# Mutations in an antibody Fv against a bacterial DUF2442 domain-containing protein

## The covered surface

The surface that the Fv covered on this bacterial DUF2442 domain-containing protein consisted mainly of loops, bordered by helical segments and parts of strands. It presented prolines and other nonpolar side chains alongside acidic residues and exposed backbone. No experimental measurements were made, and all structures and binding effects were computational predictions.

Target sequence: MPRVVKVEPRADYCLYAKFSDGVEGEVDLSQRLFGPVFEPLREVSLFNQASIDEYGVICWPNGADLAPDALHAQLLAAVSVQR

Starting Fv: VH: QVQLVQSGAEVKKPGASVKVSCKASGYTFTDHEINWMRQAPGQGLEWMGWIFALIDKETYADKFQGRVTFTLDTSISTAYMELSRLRSDDTAVYYCARKGEKYRSSGFEKWGQGTLVTVSS VL: DVVMTQSPLSLPVTLGQPASISCRSSQSLLDFLGRNRLHWYLQKPGQSPQLLIYLASNRAWGVPDRFSGSGSGTDFTLKISRVEAEDVGVYYCMQLFDYPITFGQGTKLEIK

Predicted starting complex, target first:
């Protein structure tokens, strides 16, 4: 399982993420913050509390998290396209 | 150890209000949503809404909007649910539950023991 | 509202035999990162519900490995490989994909 080693909340519901294998980038969550799990993250004070748990998973205090395999694949695909 | 301890059973008449408490221990109370559910006798579970101290927000299921109010007293790590204009079909066991494990889950991991509210004349 | 439909609603099982419970949602519960926002609970007689399976297939802490969850999108299954007496109760699926949060009707598992 890929591990996140750095996360930085950014403006407009974006996150910077870096994995232990060096894959990194920004993910835009602005269109994803709906439903009981993600809608509370529209509150910026909660969004900005993104952290990394002991398993290398981006998570928030309300129990939201970002599946690391899927996030890693998205960042890899974005790098490939931009090349 | 995470615990949620609810107030005792209540008997109410139609038209009254009830306020159920849910005292939390074993975790940082303000960091997790408290969700409220109810279960009528012999029936399934019904979600009523949540309250979240960290963002000073609450959400109510449309069915209960206007009759239910969630509040908190963070100084004693206690959540409250008040249901007004009670009807006989509000007879149910009311549960509080903590949402959000720090990783991998957004489910209701810990539940209070339940509070029976009986509405009868 | 996302409607959660369980079958069967009543499930008599002989001790030591397998059991299988189906849960179907009226819309896909798959989020944008490929996680199914579907959980399973057991409510034993006289008790509060307890989490068994989260995100369709992950056992909660302390849940025996005879419980397993599977499925994706709209069709989900809870399986018990060998039913024990302590497994008696009502099983609920629950979705957290969309508001309002909704539960299946419940499946009452009994030893026959």
């Amino acid at each position: 399982m890929p591990r996140v080693v750095k996360v930085e909340p950014r403006a407009d519901y974006c996150l910077y993420a870096k994995f232990s294998d060096g894959v990194e980038g920004e993910v835009d969550l602005s269109q994803r913050l709906f439903g009981p799990v993600f809608e509370p993250l529209r509150e910026v004070s909660l969004f900005n509390q993104a952290s990394i748990d002991e398993y290398g998973v981006i998570c928030w205090p309300n129990g939201a998290d970002l599946a690391p395999d899927a996030l890693h694949a998205q960042l890899l695909a974005a790098v490939s396209v931009q090349r | 150890q995470v615990q949620l301890v609810q107030s005792g059973a209540e008997v109410k008449k139609p038209g009254a209000s009830v306020k159920v408490s849910c005292k939390a221990s074993g975790y940082t109370f303000t960091d997790h949503e408290i969700n409220w559910m109810r279960q009528a006798p012999g029936q399934g579970l019904e979600w009523m809404g949540w309250i979240f101290a960290l963002i000073d927000k609450e959400t109510y299921a449309d069915k209960f909007q206007g009759r239910v109010t969630f509040t908190l007293d963070t100084s004693i790590s206690t959540a409250y649910m008040e249901l007004s204009r009670l009807r006989s079909d509000d007879t149910a066991v009311y549960y509080c539950a903590r949402k959000g494990e720090k990783y991998r889950s957004s489910g209701f991991e810990k539940w209070g023991q339940g509070t029976l509210v009986t509405v009868s004349s | 509202d996302v409607v959660m439909t369980q079958s069967p609603l009543s499930l008599p099982v002989t001790l030591g035999q397998p059991a299988s419970i189906s849960c179907r949602s009226s819309q896909s519960l798959l989020d944008f990162l490929g996680r199914n926002r579907l959980h399973w609970y057991l409510q034993k007689p006289g008790q509060s519900p307890q989490l068994l399976i989260y995100l369709a297939s992950n056992r909660a802490w302390g849940v025996p490995d005879r419980f397993s969850g599977s499925g994706s999108g709209t069709d989900f299954t809870l399986k018990i490989s060998r039913v024990e007496a302590e497994d008696v109760g009502v099983y609920y699926c629950m979705q957290l994909f969309d508001y309002p949060i909704t539960f299946g009707q419940g499946t009452k598992l009994e030893i026959k």

Heavy- and light-chain residues carry the prefixes H: and L:, and target residues have no prefix. Numbering is sequential along each chain rather than by an antibody scheme. Each design was built on, and compared with, the best design up to that point, termed the template.

## CDR-L3 and the heavy-chain loops

The predicted effect of H:E33R + H:G100D + L:L96I + L:Y99F on binding was strongly negative. In the starting Fv, L:Y99 lay against G35, P36 and E39 and hydrogen-bonded to E39, whereas the other mutated residues only grazed the target. Phenylalanine lacks the hydroxyl for that bond, but the mutant could not be placed reliably, so the cause remained open. The starting Fv stayed the template.

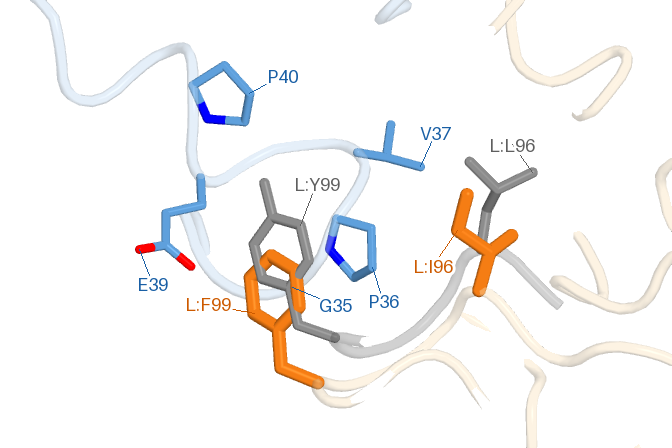
L:Y99F and L:L96I are shown beside G35, P36, V37 and E39, with old side chains in gray, new ones in orange and target residues in blue. Only one of the repeated predictions is pictured each time, with dashes for its possible hydrogen bonds; the text goes by what most predictions agree on, which may be fewer bonds.

With L:L96W + L:Y99A, computed affinity went sharply down, and the pair was dropped. Again, no dependable model of the complex emerged. Alanine would remove the ring that covered G35 and P36, while tryptophan might crowd P36 and V37, which the leucine had only brushed.

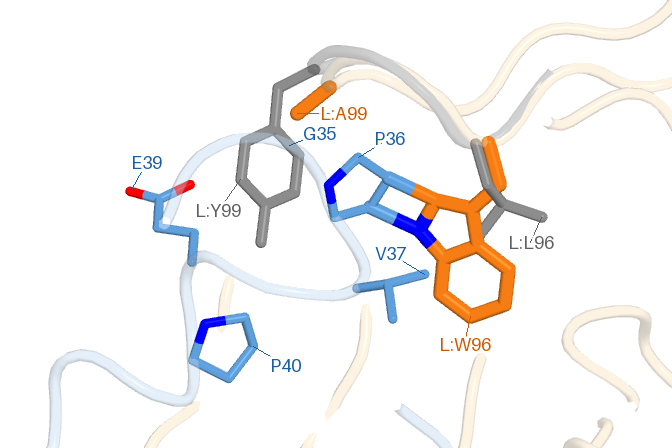
L:Y99A and L:L96W are shown with G35, P36, V37 and E39.

The modelled outcome of H:D31S + H:L54F + H:Y103F + L:I101A for engagement of the target was a loss. H:S31, like the aspartate, hardly touched P61. Packing at H:54 shifted from Q49 and P61 to the helical S45, L46 and Q49, and that at H:103 from D53 and Y55 to C59 and P61. The shortened L:A101 no longer reached P36. Either the shifts or the truncation could have been responsible, and none of the mutations was kept.

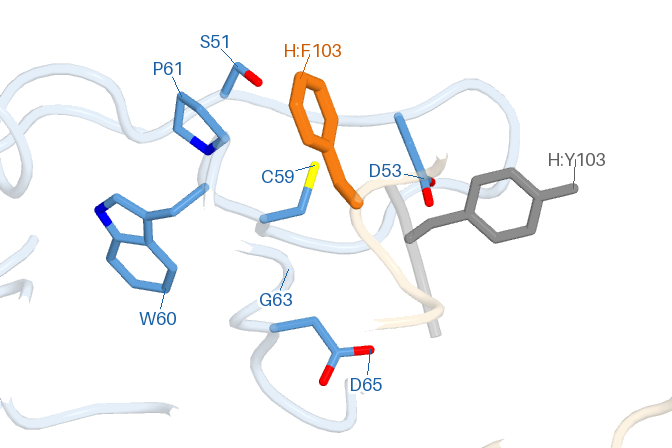
H:Y103F is shown among target residues including D53, C59 and P61.

The next design carried H:H32K + H:F52M + H:E109A + L:L96D. Predicted affinity for the target improved, and it became the template. Where histidine had only skimmed P61, the longer lysine donated a hydrogen bond to its backbone. H:M52 preserved packing on L46 and N62, H:109 stayed out of steady contact, and L:96 remained marginal to P36 and V37. Elsewhere, H:K57 gained packing on E43, and H:R104 and L:R35 engaged D65 further, while H:K99 lost its bond to the P36 backbone and H:Y103 left D53. The lysine's new bond plausibly contributed, but it was not tested alone.

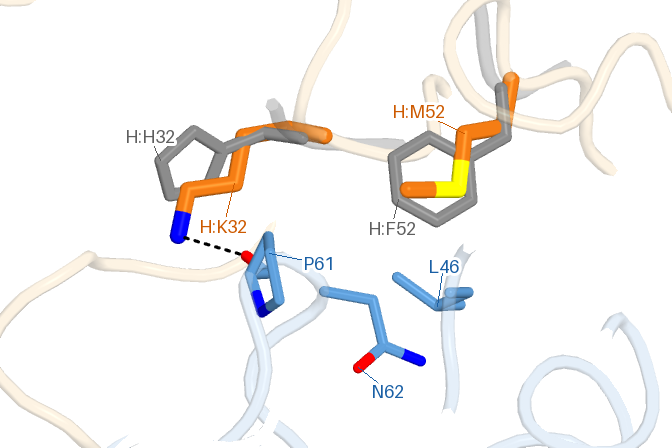
H:F52M and H:H32K are shown with L46, P61 and N62.

## The segment from F34 to P40

For binding to the target, L:R37F was predicted to be beneficial, and it was carried forward. In the template the arginine packed only against V37, whereas phenylalanine covered both V37 and F38. An uncharged ring probably suited this nonpolar patch better. The heavy chain also adjusted: H:D31 and H:K32 gained contacts with N62, H:K57 left E43, and H:R104 lost its D53 salt bridge and its packing on D65.

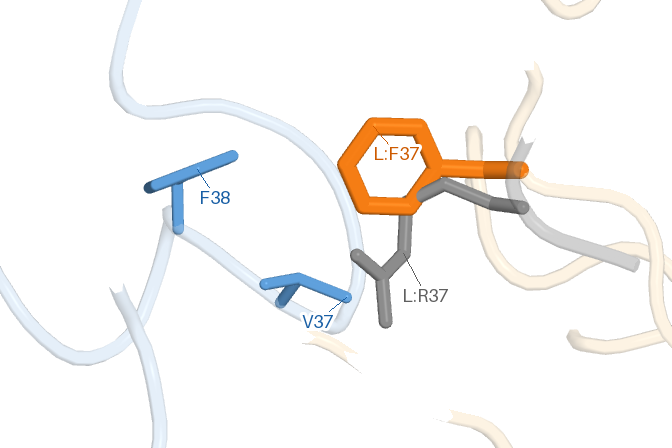
L:R37F is shown with V37 and F38.

The computed effect of L:R35G + L:D96G + L:F97L + L:Y99F on binding was strongly negative, and the template stood. Glycine at L:35 abolished the salt bridge and hydrogen bond to D65, along with packing on A67. L:G96 and L:L97 gave up packing on P36 and F34, respectively. L:F99 retained the ring contacts but not the hydrogen bond to E39. With polar and nonpolar contacts removed together, no single loss could be blamed.

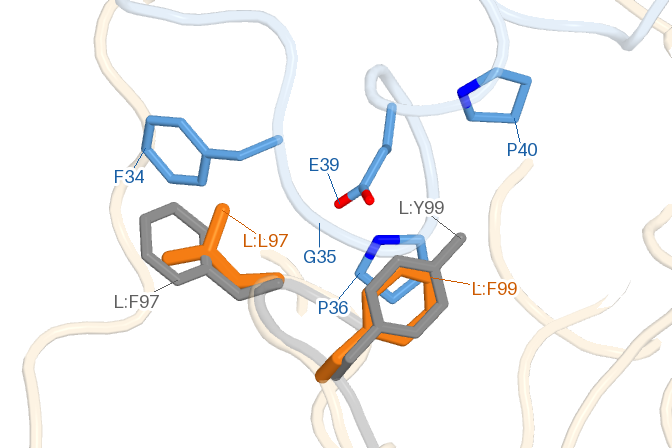
L:Y99F and L:F97L are shown with F34, G35, P36 and E39.

With H:D31S + H:W50P + H:L54G + L:I101L, expected affinity fell steeply, and the design was discarded. In the template, H:D31 and H:L54 rested on P61, H:W50 on P40 and L:I101 on P36. The mutant's binding position was too uncertain for contacts to be assigned. Removing the tryptophan ring from P40 may have mattered, and proline and glycine could also have distorted CDR-H2.

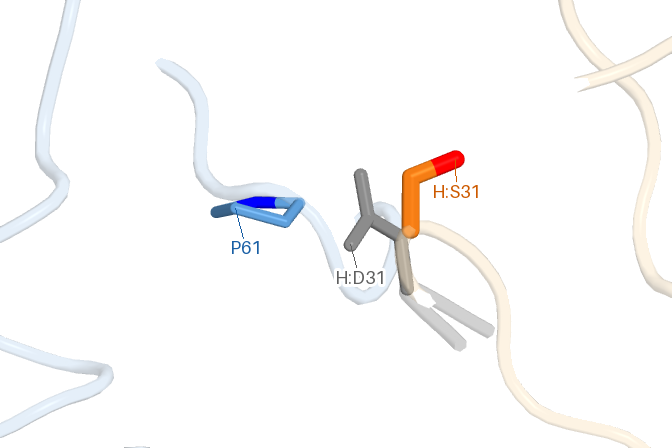
H:D31S is shown beside P61.

## CDR-H3, CDR-L1 and the loop around D65

The predicted outcome of H:Y103N + H:R104N for engagement of the target was essentially no change, so the template was retained. H:N103 made only glancing contacts where tyrosine had packed on D53, and the backbone bond between H:D31 and N62 disappeared. H:N104 still bonded to D65 through its own backbone. Such a bond needs no particular side chain, which may explain why the arginine could be replaced.

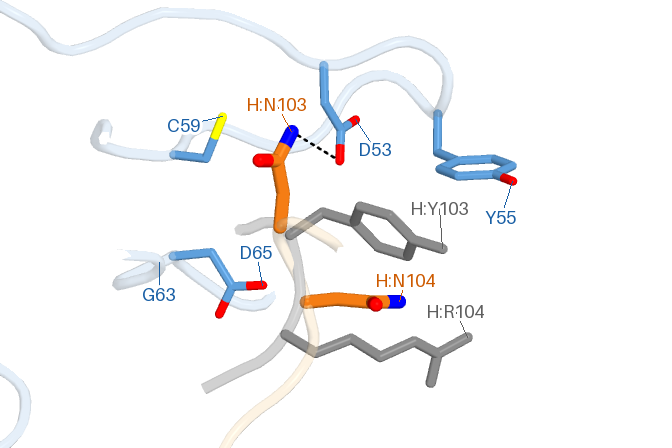
H:Y103N and H:R104N are shown with D53, Y55, C59 and D65.

The following design carried L:L33T + L:F37K. Modelled affinity for the target worsened greatly, and neither mutation was kept. Leucine had spanned L66, A67 and A70, but threonine reached only L66, while lysine held V37 and lost F38. L:F32 gained packing on F38 and L66 yet lost its backbone bond to Q74, and hydrogen bonds from L:R35 and H:D31 also lapsed. Both mutations put polar groups against nonpolar surface, a likely source of the penalty.

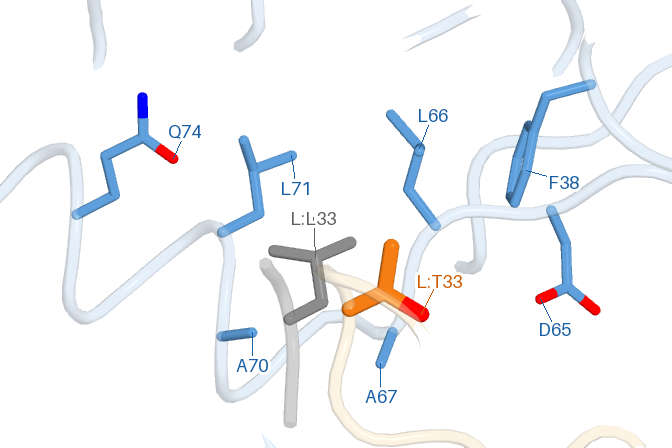
L:L33T is shown among target residues including L66, A67 and A70.

For binding to the target, H:D31L + H:S105R was computed to be very harmful and was not adopted. H:S105 had hydrogen-bonded to both the side chain and the backbone of D65, whereas arginine merely brushed G63 and D65. H:L31 still packed on P61 but lacked the backbone bond to N62, and H:L54 slipped off P61. A small hydroxyl side chain may fit beside D65 better than a long cation, despite the complementary charge, although the two mutations were not separated.

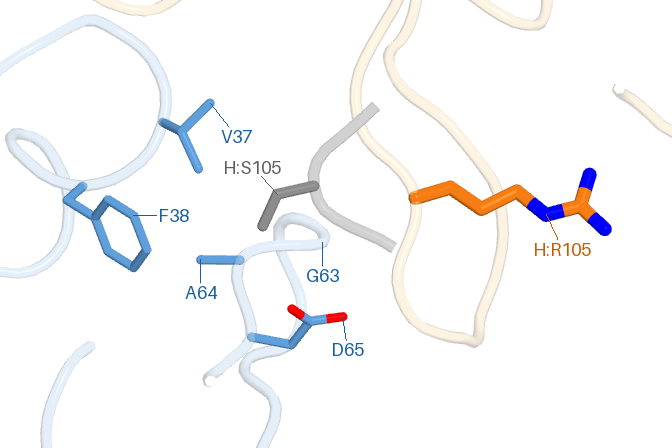
H:S105R is shown with V37, F38, G63 and D65.

The predicted effect of L:D31E + L:N36S on binding was positive, and this design became the template. L:31 lightly touched F38 both before and after, and L:36 had no lasting target contact in either form. Elsewhere, the backbone bond between H:D31 and N62 was lost. The contacts did not explain the gain, although an influence on the shape of CDR-L1 was conceivable.

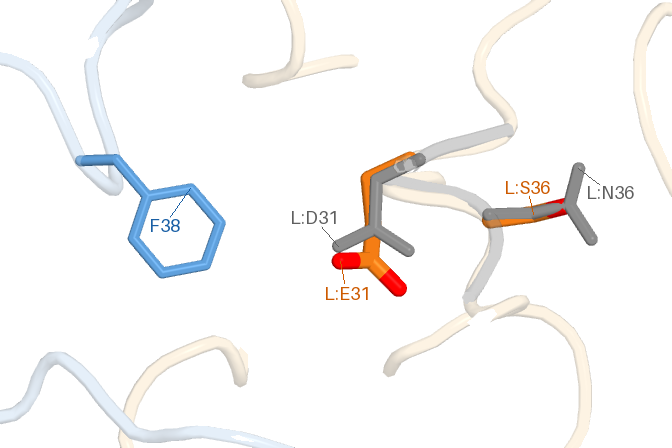
L:D31E and L:N36S are shown with F38.

With L:L33V alone, computed affinity went sharply down, and leucine was retained. Valine lost the packing on L66, A67 and A70 entirely, and the neighbouring L:F32 lost its contact with L29 and its backbone bond to Q74. Although also nonpolar, valine is shorter and branches next to the backbone, so it probably could not reach this surface.

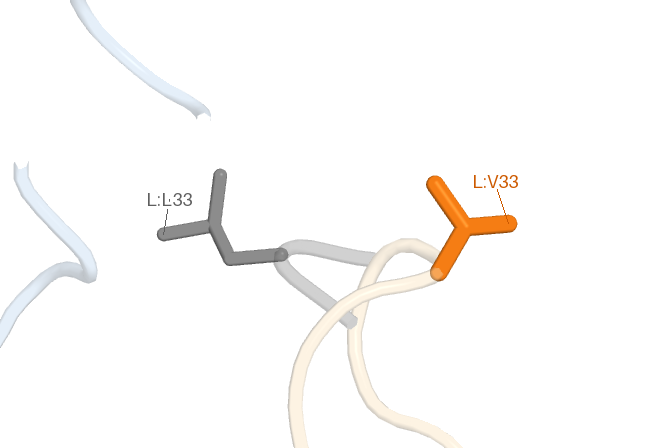
L:L33V is shown with the old binder laid onto the new pose and no target residue near enough to be drawn.

The modelled outcome of L:L33D for engagement of the target was a loss, though a smaller one than with valine, and the template stood. Aspartate gave up L66 and A70 but packed on A67 and hydrogen-bonded to its backbone. L:F32 again lost L29 and Q74, while L:E31 gained packing on F38 and H:K99 a bond to the P36 backbone. These contacts may have compensated in part. Shape thus seemed to matter as well as polarity, since aspartate branches at the same carbon as leucine, unlike valine or threonine.

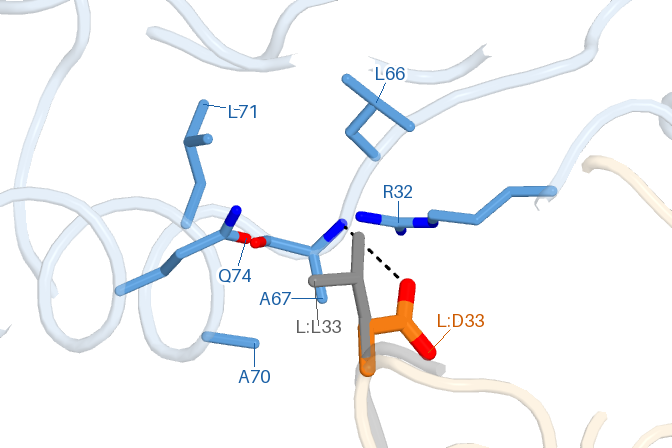
L:L33D is shown with L66, A67, A70 and Q74.

## CDR-L3, CDR-H2 and the surface around P36

The next design carried only L:Y99D. Predicted affinity for the target worsened greatly, and tyrosine was kept. Aspartate still touched G35 and P36 but neither packed on E39 nor bonded to it. A short carboxylate probably lacked the necessary reach and may also have repelled the glutamate.

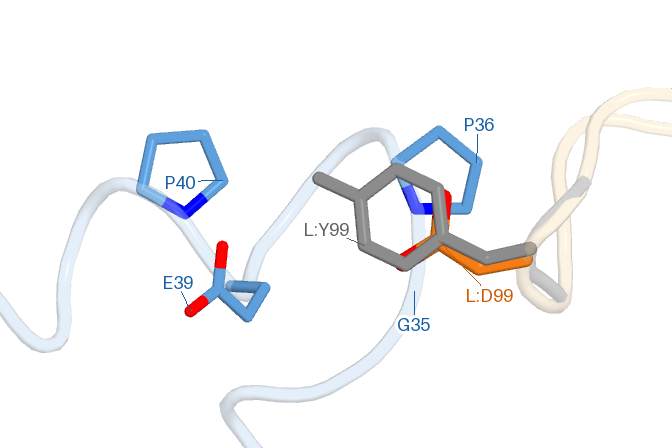
L:Y99D is shown with G35, P36, E39 and P40.

For binding to the target, H:Y103F + L:F97E was predicted to be largely inconsequential, leaving the template unchanged. H:Y103 had only skirted D65, whereas phenylalanine settled on the strand residues D53 and C59. Glutamate at L:97 lost the aromatic packing on F34. Either both changes mattered little, or a gain at one site offset a loss at the other.

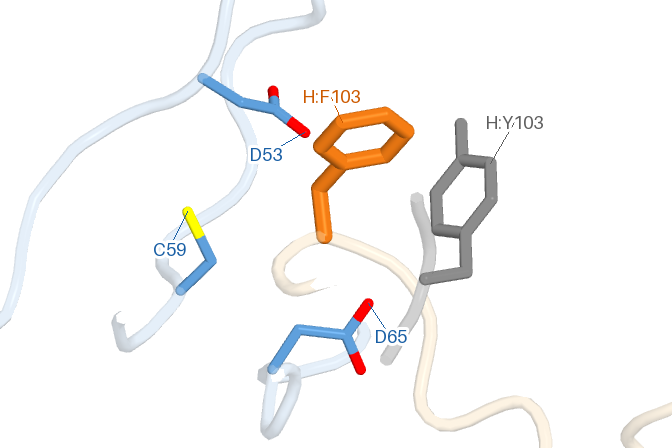
H:Y103F is shown with D53, C59 and D65, with the old binder laid onto the new pose.

The expected effect of H:L54Y + L:F32S + L:D96E + L:Y99P on binding was strongly negative, and the set was rejected. In the template, H:L54 contacted P61, L:D96 contacted P36, and L:F32 nestled against L29, R32 and F38. No trustworthy arrangement was obtained for the mutant. Losing the L:F32 ring together with that of L:Y99, which covered G35, P36 and E39, offered a plausible but unconfirmed explanation.

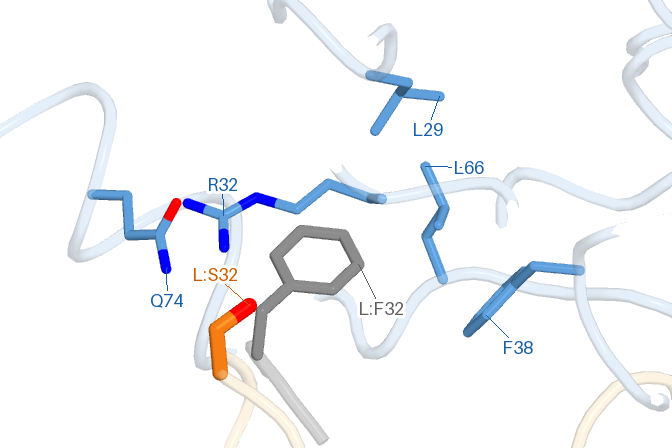
L:F32S is shown with L29, R32, F38 and Q74, with the variant laid onto the earlier design's pose.

With L:D96Y + L:Y99D, modelled affinity dropped steeply, and the template was again retained. L:Y96 extended the packing at its position from P36 to V37, but L:D99 kept only G35, losing P36 and E39. Because L:Y99D alone had carried a large predicted penalty, the new tyrosine apparently could not stand in for the one removed.

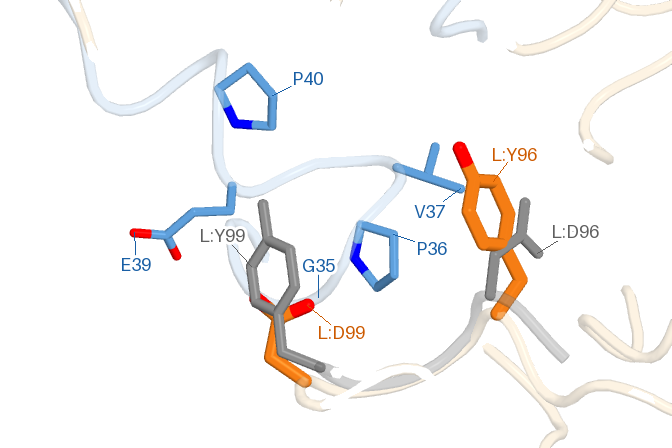
L:Y99D and L:D96Y are shown with G35, P36, V37 and E39.

The computed outcome of H:W50F + H:L54H + H:I55R + L:D96L for engagement of the target was a large loss, and none was carried forward. H:F50 and H:H54 lost contact with P40 and P61, respectively. H:R55 exchanged packing on L46 for a salt bridge with E43 and a hydrogen bond to S45, and L:L96 reached V37 as well as P36. Despite some gains elsewhere, H:E33 lost its bond to N62, H:K57 its salt bridge with E39, and L:F97 its packing on F34. The new contacts seemingly did not repay those surrendered.

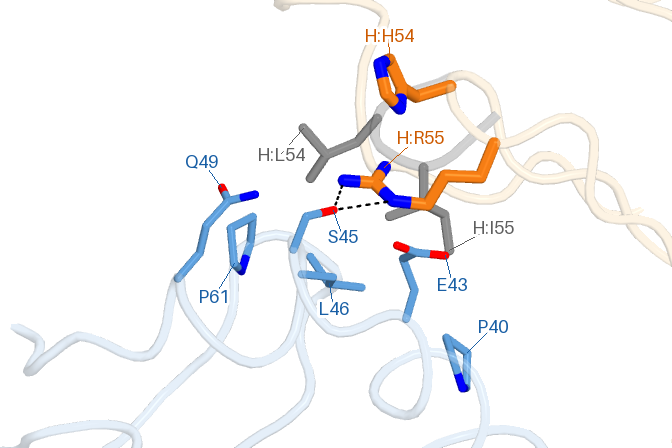
H:I55R and H:L54H are shown with E43, S45, L46 and P61.

## The whole interface

The best design combined H:H32K + H:F52M + H:E109A + L:D31E + L:N36S + L:R37F + L:L96D. It was predicted to bind far better than the starting Fv, and its interface was modelled with confidence.

Final Fv: VH: QVQLVQSGAEVKKPGASVKVSCKASGYTFTDKEINWMRQAPGQGLEWMGWIMALIDKETYADKFQGRVTFTLDTSISTAYMELSRLRSDDTAVYYCARKGEKYRSSGFAKWGQGTLVTVSS VL: DVVMTQSPLSLPVTLGQPASISCRSSQSLLEFLGRSFLHWYLQKPGQSPQLLIYLASNRAWGVPDRFSGSGSGTDFTLKISRVEAEDVGVYYCMQDFDYPITFGQGTKLEIK

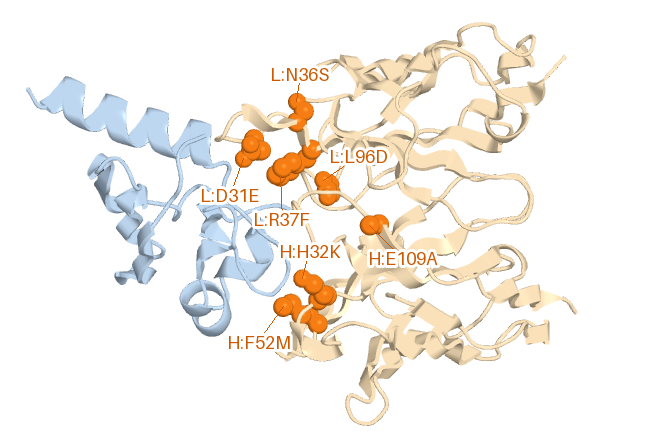
The final complex is shown with the target in pale blue, the binder in pale orange and side chains that differ from the start as orange spheres.

Single mutations gave the clearest guidance. The predictions favoured leucine at L:33 against L66, A67 and A70, phenylalanine at L:37 over V37 and F38, and tyrosine at L:99, whose ring covered G35 and P36 while its hydroxyl could bond to E39.

Combined mutations pointed less firmly to an aromatic ring at L:32, tryptophan at H:50 over P40, and leucine at H:54 against P61. They also favoured well-placed polar partners for the loop from P61 to D65: lysine at H:32 for the P61 backbone, and arginine at L:35 and serine at H:105 for D65. H:103 and H:104 appeared more permissive, and the preference at L:96 was never isolated.

The predictions argued against shortening L:33, placing a positive charge at L:37, or replacing L:Y99, and added charge beside an acidic target residue did not guarantee a gain. Overall, they favoured a binder that covered the target's prolines and nonpolar patches with side chains of sufficient reach while preserving its hydrogen bonds to E39 and D65.